Substitutions in an antibody Fv against a Paenibacillus enzyme family member

The target was a gamma-glutamylcyclotransferase family protein from Paenibacillus.

Target sequence: MHNVFVYGTLRKGEGNHGLIADAACLAMTASIKGVLIDTGLGYPGLLEGEGEVAGELYVVSDRHLERLDELEEYFGEGDEENEYDRVEVEVRTDGGSTRAWAYYYKKAGYGDAAAGSYPSFPDWKAYRMRG

Starting Fv, numbered sequentially along each chain (H: heavy, L: light; target residues carry no prefix): VH: QVQLQQSGPGLVKPSGTLSLTCAVSGASLLDSAYWSWVRQSPGRGLEWIGGIIVGIGTYYSPSLKSRVTMSVDQPKNQFSLHLTSVTAADTAVYYCARRNDGDDYWGQGTLVTVSS VL: DIQLTQSPSSLSVSVGDRVTITCRASQAIFNHLAWYQQKPGKAPKLLLYAASNLASGVPSRFSGSGSGTDFTLTISSLQPEDFATYYCQHEKPTIFFGGGTKVEIK

Predicted complex (target, then binder):
């Protein structure tokens, strides 16, 4: 069994939640250090940063984790084809802190034409509802 | 409404540099979207060249990345394509595009011919 | 790189026919597949995203299915304006297109 922090389309009420709907929810209100950006492809990216990202904490099976890796296009540690990297992080809950997997968006550094300020946000659900 | 207007020369000499610009109106380049260049050789399929996600970075096709650069001019709300050392194989219609979820916008296309 | 293989490369069909086009990915990509339509001399137009979601303004005769590696675009009853080339596309920042399927009048 694995702890997984979800912040985007896997959250309860979001389009991919069905992948973990039968998993035990440890916390409906949880957070990690970081920031979210909108990828423009229909889902958020989690990046390192000093903000606080809202999410939920689940306990999932190996089979669930395989399905989550497929969703996130994570093919293994260090794989150049990864869209997200699966990283163990500290998650804050009402009951304290715990360790969980989270999927971090893999940045590309090829002549960063998008350098400078970019919109980021702490909560995917709130962001989706803004307009 | 979002519009993408392409500009740049339609004729480039071999070994020269192909340069195109996509001017965006009705949206900011800093808005969350995937901004890209795609080309299509005469009678052939679509080939992705590269793309930008603001705050994440710039992505290039593995087959072109040694010759391609994309850039952003934030004050003008434009993004550009530069492809160096061109040959006849680079003759194509070039498109800029914006994708945000299920929304899709394309430039008008620019035929670029590589010829003496 | 993840390769997309479309089949068939072309079809000859009549107005009213049911059309099915397939796209196979070399590795599992969940539902991260889009379909585009392109008419001669025009830019591509998004038809479907996330394998099965209709893009804005796309008629309901277009549908998509599949996940993992095998995906299908279906046109339930072909209309005269549907004669075009269709491309699948892996929905990832490093984008790859399938080779295309040309749908022609019989």
């Amino acid at each position: 069994m694995h702890n997984v922090f979800v912040y985007g389309t896997l959250r309860k009420g979001e389009g991919n939640h069905g992948l973990i709907a039968d998993a035990a929810c440890l916390a409906m209100t949880a957070s990690i250090k970081g920031v979210l950006i909108d990828t423009g492809l229909g889902y958020p990216g989690l990046l390192e940063g000093e903000g606080e990202v809202a999410g939920e904490l689940y306990v999932v099976s190996d089979r669930h984790l395989e399905r989550l890796d497929e969703l996130e296009e994570y093919f293994g540690e260090g794989d150049e084809e990864n869209e997200y990297d699966r990283v163990e992080v500290e998650v804050r809950t009402d009951g304290g802190s715990t360790r969980a997997w989270a999927y971090y968006y893999k940045k590309a550094g090829y002549g960063d034409a998008a350098a400078g300020s970019y919109p980021s946000f702490p909560d995917w659900k709130a962001y989706r509802m803004r307009g | 409404q979002v519009q993408l207007q392409q500009s740049g020369p339609g004729l480039v000499k071999p070994s020269g540099t192909l340069s195109l610009t996509c001017a965006v109106s009705g949206a900011s380049l800093l808005d969350s979207a995937y901004w890209s260049w795609v080309r299509q050789s005469p009678g052939r399929g679509l080939e992705w060249i590269g793309g930008i996600i603001v705050g994440i970075g710039t992505y290039y096709s593995p087959s072109l990345k040694s010759r391609v650069t994309m850039s952003v001019d934030q004050p003008k709300n434009q993004f550009s394509l530069h492809l160096t050392s061109v040959t006849a194989a680079d003759t194509a219609v070039y498109y800029c595009a914006r994708r945000n979820d299920g929304d899709d916008y394309w430039g008008q296309g620019t035929l670029v011919t590589v010829s003496s | 790189d993840i390769q997309l293989t479309q089949s068939p490369s072309s079809l000859s069909v009549s107005v009213g026919d049911r059309v099915t086009i397939t796209c196979r990915a070399s590795q599992a990509i969940f539902n991260h597949l889009a379909w585009y339509q392109q008419k001669p001399g025009k830019a591509p137009k998004l038809l479907l995203y996330a394998a099965s979601n209709l893009a804005s303004g796309v008629p309901s005769r277009f549908s998509g299915s599949g996940s993992g590696t095998d995906f299908t675009l279906t046109i339930s009853s072909l209309q005269p304006e549907d004669f075009a080339t269709y491309y699948c596309q892996h929905e990832k920042p490093t984008i790859f297109f399938g080779g295309g399927t040309k749908v022609e009048i019989k």

All structures and binding effects described here were computed, not measured.

The first candidate, L:K92G in CDR-L3, was predicted to diminish binding sharply. The lysine had formed a salt bridge and a backbone hydrogen bond with target E81 and rested against E83. Glycine left no reliable pose, suggesting that this acidic patch needed a positive partner.

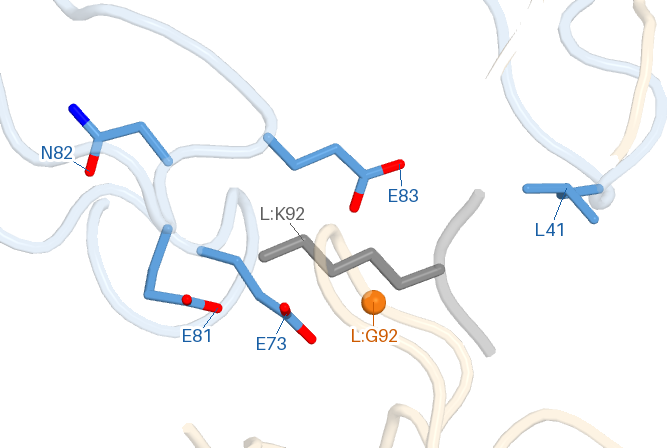
L:K92G (old side chain gray, new orange) is overlaid on the earlier pose near target E73, E81 and E83 (blue). Throughout, dashed lines are the polar contacts of just the one model drawn; the discussion ignores those that don't recur across predictions.

H:I53Y/I56D/T58M in CDR-H2 had a strongly negative predicted effect. H:I53 had touched target T39, H:I56 had lain against I37, Y105 and K107, and H:T58 had hydrogen-bonded to the A113 backbone. No pose could be trusted. Aspartate may have suited its largely nonpolar surroundings poorly, but it was not tested alone.

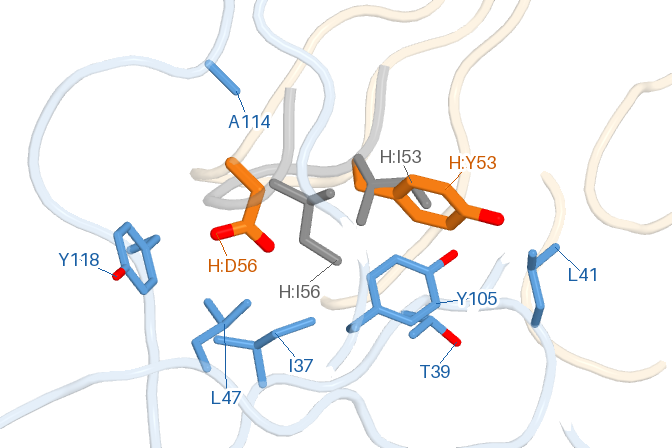
H:I53Y/I56D is overlaid on the earlier pose near target I37, T39 and Y105.

H:Y34A/V54L/G55E was predicted to diminish binding greatly. In CDR-H2, H:V54 had contacted target A114 and Y118, which H:G55 only grazed, while H:Y34 in CDR-H1 had brushed L41. Without a dependable pose, the lost ring, larger side chain and added charge were all possible causes.

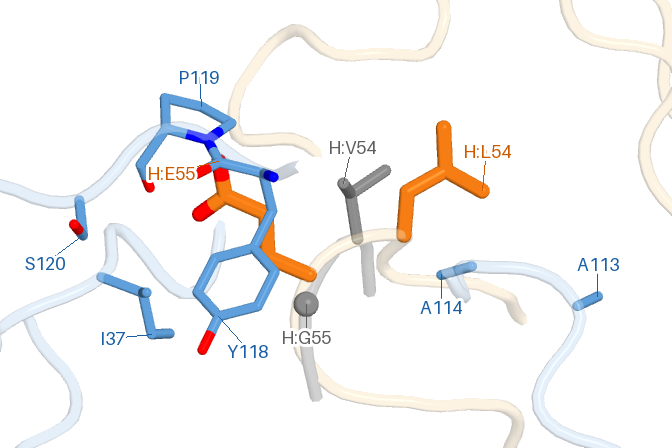
H:V54L/G55E is overlaid on the earlier pose near target A114 and Y118.

For H:S32M in CDR-H1, the predicted effect was negative. The serine had sat against target D38 and hydrogen-bonded to Y127. Methionine, longer and lacking a hydroxyl, probably fitted this polar spot less well, though its pose was uncertain.

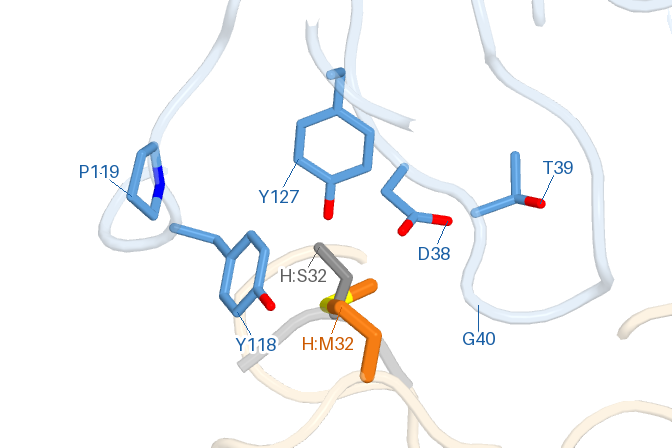
H:S32M is shown with target D38, Y118 and Y127.

H:D101N in CDR-H3 was predicted to boost binding. Asparagine kept the backbone hydrogen bond to target G40 and added hydrogen bonds to D38 and the G42 backbone. Removing a negative charge near D38 plausibly helped. Elsewhere, L:N31 gained a hydrogen bond to N16, while H:S32 lost its bond to Y127. This candidate became the running best.

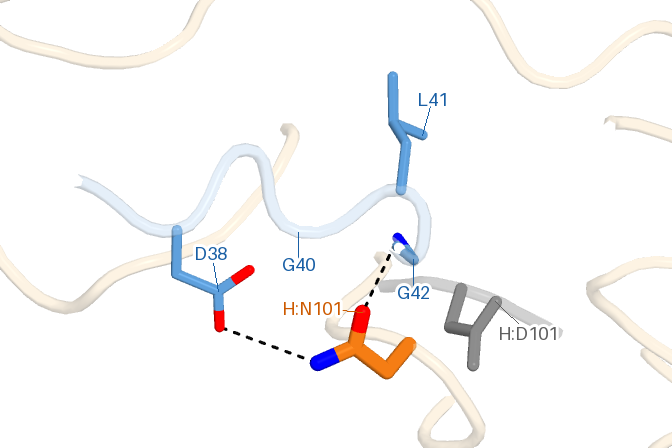
H:D101N is shown with target D38, G40 and G42.

The predicted effect of H:G55L/G102H with L:K92R was positive. H:L55 settled against target A114 and Y118, adding nonpolar contact where glycine offered little, and H:H102 reached G131. L:R92 formed a salt bridge with E73, whereas the lysine had by then paired with E83. H:N101 lost its bonds to D38 and G40. No substitution could be credited separately, and all three were carried forward.

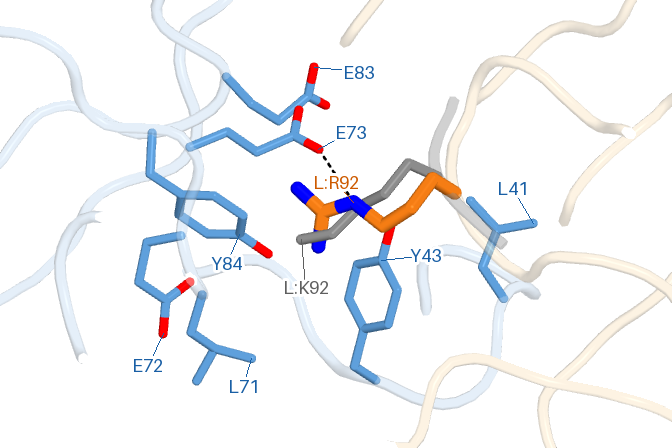
L:K92R is shown with target Y43, E73 and E83.

H:D31I/I53H/I56W was predicted to diminish binding substantially. H:31 in CDR-H1 stayed peripheral, and H:53 still touched target T39. Tryptophan at H:56 kept Y105 and reached T39 and K107, but lost isoleucine's contact with I37 and its backbone hydrogen bond to A108. H:S32 and H:A33 also lost hydrogen bonds, so the added bulk may have unseated neighboring loops.

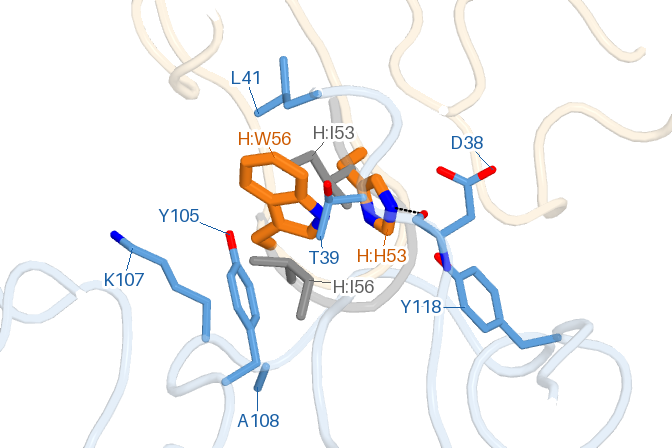
H:I53H/I56W is shown with target T39, Y105 and A108.

A large negative effect was predicted for H:I56M/N100D. Methionine touched more of the target, including T39 and G45, but gave up the backbone bond to A108. H:100 in CDR-H3 had only skimmed D38 and G40, yet aspartate there may have been repelled by D38. Broader contact at H:56 did not make a better design.

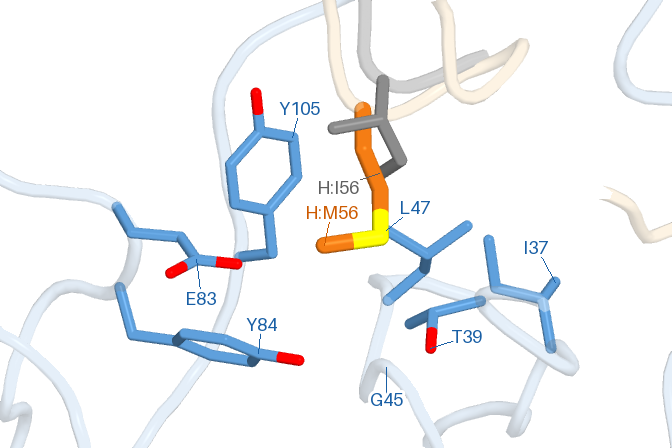
H:I56M is shown with target I37, T39, G45 and Y105.

H:Y59V with L:R92N was predicted to diminish binding. Valine removed a CDR-H2 hydrogen bond to target E83. Asparagine gave up arginine's salt bridge with E73 and its close fit against Y43. Both changes withdrew partners from the acidic patch, and either could have been responsible.

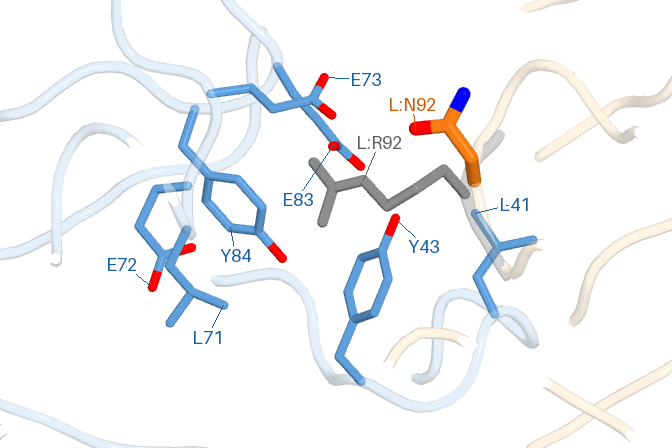
L:R92N is shown with target Y43, E73 and E83.

L:P93K in CDR-L3 had a positive predicted effect. Proline had rested against target L41 and E83. Lysine kept the E83 contact and added a salt bridge with E73 and a hydrogen bond to the E81 backbone, apparently complementing the clustered glutamates. H:I53 and H:I56 also gained contacts, and this became the running best.

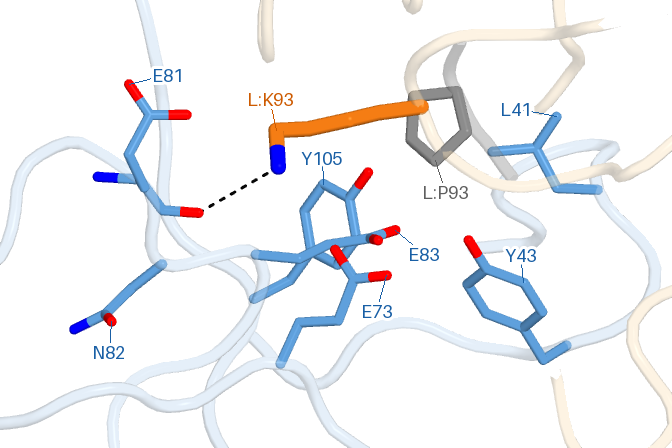
L:P93K is shown with target E73, E81 and E83.

H:I52W/I56F with L:S56H was predicted to diminish binding markedly. In CDR-H2, tryptophan lost the contact H:I52 had made with target Y110, and phenylalanine lost K107 and the backbone bond to A108. L:56 in CDR-L2 made no lasting contact either way, so the two aromatic rings were the likelier cause.

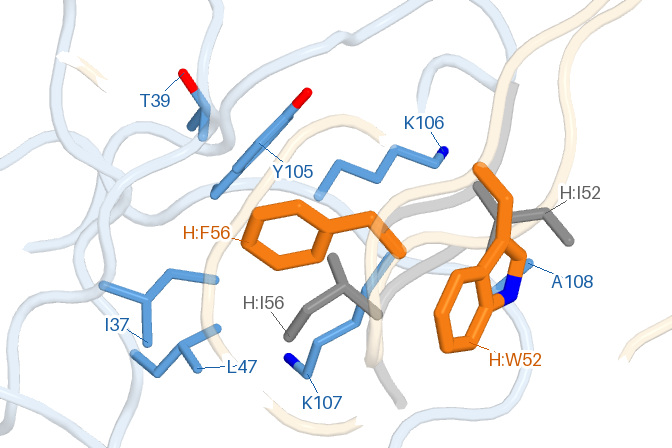
H:I52W/I56F is shown with target Y105, K107 and A108.

L:R92G left predicted binding essentially unchanged. Salt bridges with target E73 and E83 disappeared, as did hydrogen bonds to Y43 and the L71 backbone, and L:K93 lost its own bridge to E73. The contacts did not explain this tolerance. Unlike the earlier glycine variant, however, this one had L:K93, which perhaps supplied enough positive charge. The running best kept its arginine.

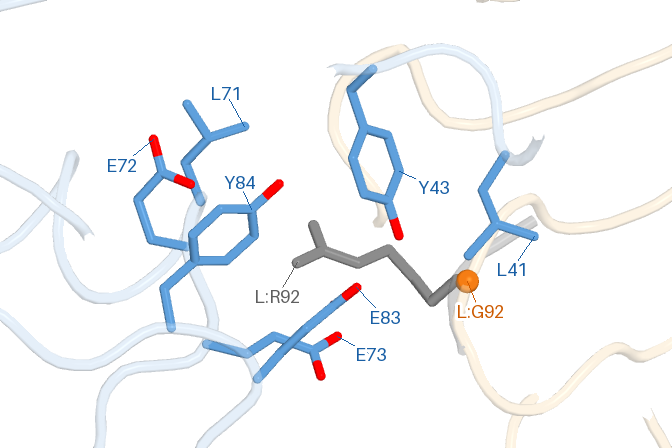
L:R92G is shown with target Y43, L71, E73 and E83.

H:N101G with L:R92K was predicted to boost binding. Glycine traded a backbone bond to target D38 and contact with W124 for a backbone bond to G40, perhaps fitting more closely against that loop. The restored lysine kept the E83 salt bridge but not the one to E73. H:A33 and H:I53 newly engaged Y118. The pair entered the running best, their separate contributions unknown.

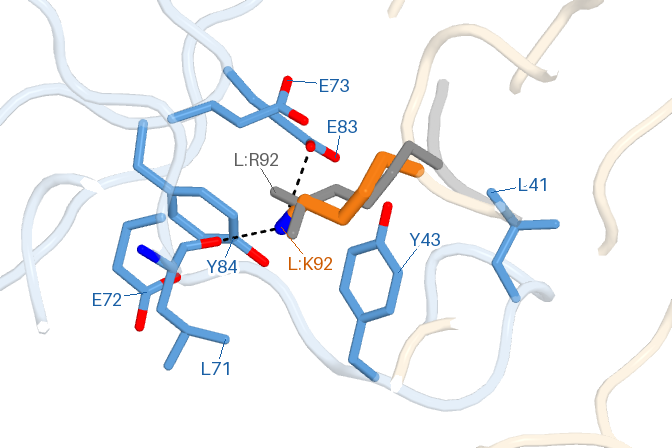
L:R92K is shown with target Y43, L71, E73 and E83.

For H:Y34E, the predicted effect was strongly negative. Tyrosine had lain against target L41, which glutamate scarcely reached. The pose shifted, and H:A33 and H:I53 lost their hold on Y118. The ring probably provided nonpolar support that a charged side chain could not.

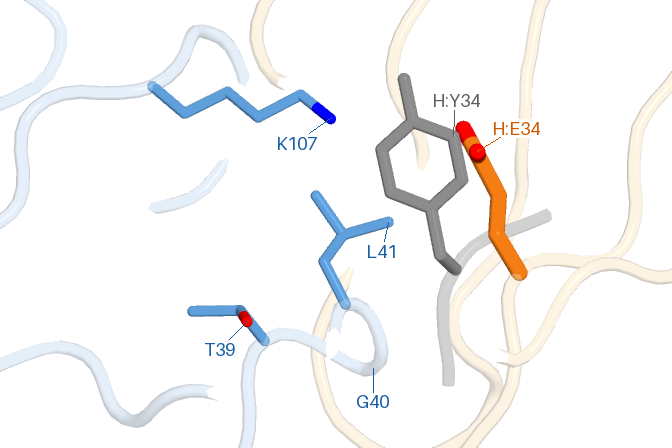
H:Y34E is shown with target G40 and L41.

The best design overall carried H:G55L/D101G/G102H and L:P93K, with L:92 back at lysine. It had a confidently modelled interface and was predicted to bind far better than the starting Fv.

Final sequence: VH: QVQLQQSGPGLVKPSGTLSLTCAVSGASLLDSAYWSWVRQSPGRGLEWIGGIIVLIGTYYSPSLKSRVTMSVDQPKNQFSLHLTSVTAADTAVYYCARRNGHDDYWGQGTLVTVSS VL: DIQLTQSPSSLSVSVGDRVTITCRASQAIFNHLAWYQQKPGKAPKLLLYAASNLASGVPSRFSGSGSGTDFTLTISSLQPEDFATYYCQHEKKTIFFGGGTKVEIK

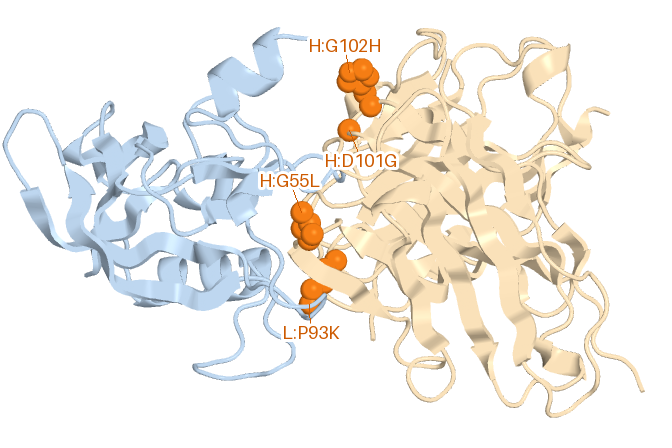
The final complex is shown with the target pale blue, the Fv pale orange and side chains that differ from the start as orange spheres.

The predictions favored positive charge in CDR-L3 facing target E73, E81 and E83, with lysines at L:92 and L:93 in the best design. L:92 became dispensable in a design that had L:K93. Near D38 and G40, they favored an uncharged H:101, asparagine or glycine, and serine over methionine at H:32. Tyrosine at H:34 suited L41.

Aliphatic side chains at H:53, H:55 and H:56 covered target Y105, Y110 and Y118, supported by backbone bonds from H:56 and H:58 to A108 and a hydrogen bond from H:Y59 to Y105. L:F30 lay against L19, R67, E70 and L71, but was never varied.

The predictions disfavored leaving both L:92 and L:93 uncharged and adding acidic residues to the heavy-chain loops. They also went against every candidate that replaced H:I56 or put aromatic rings into CDR-H2, although those changes were only tested in combinations.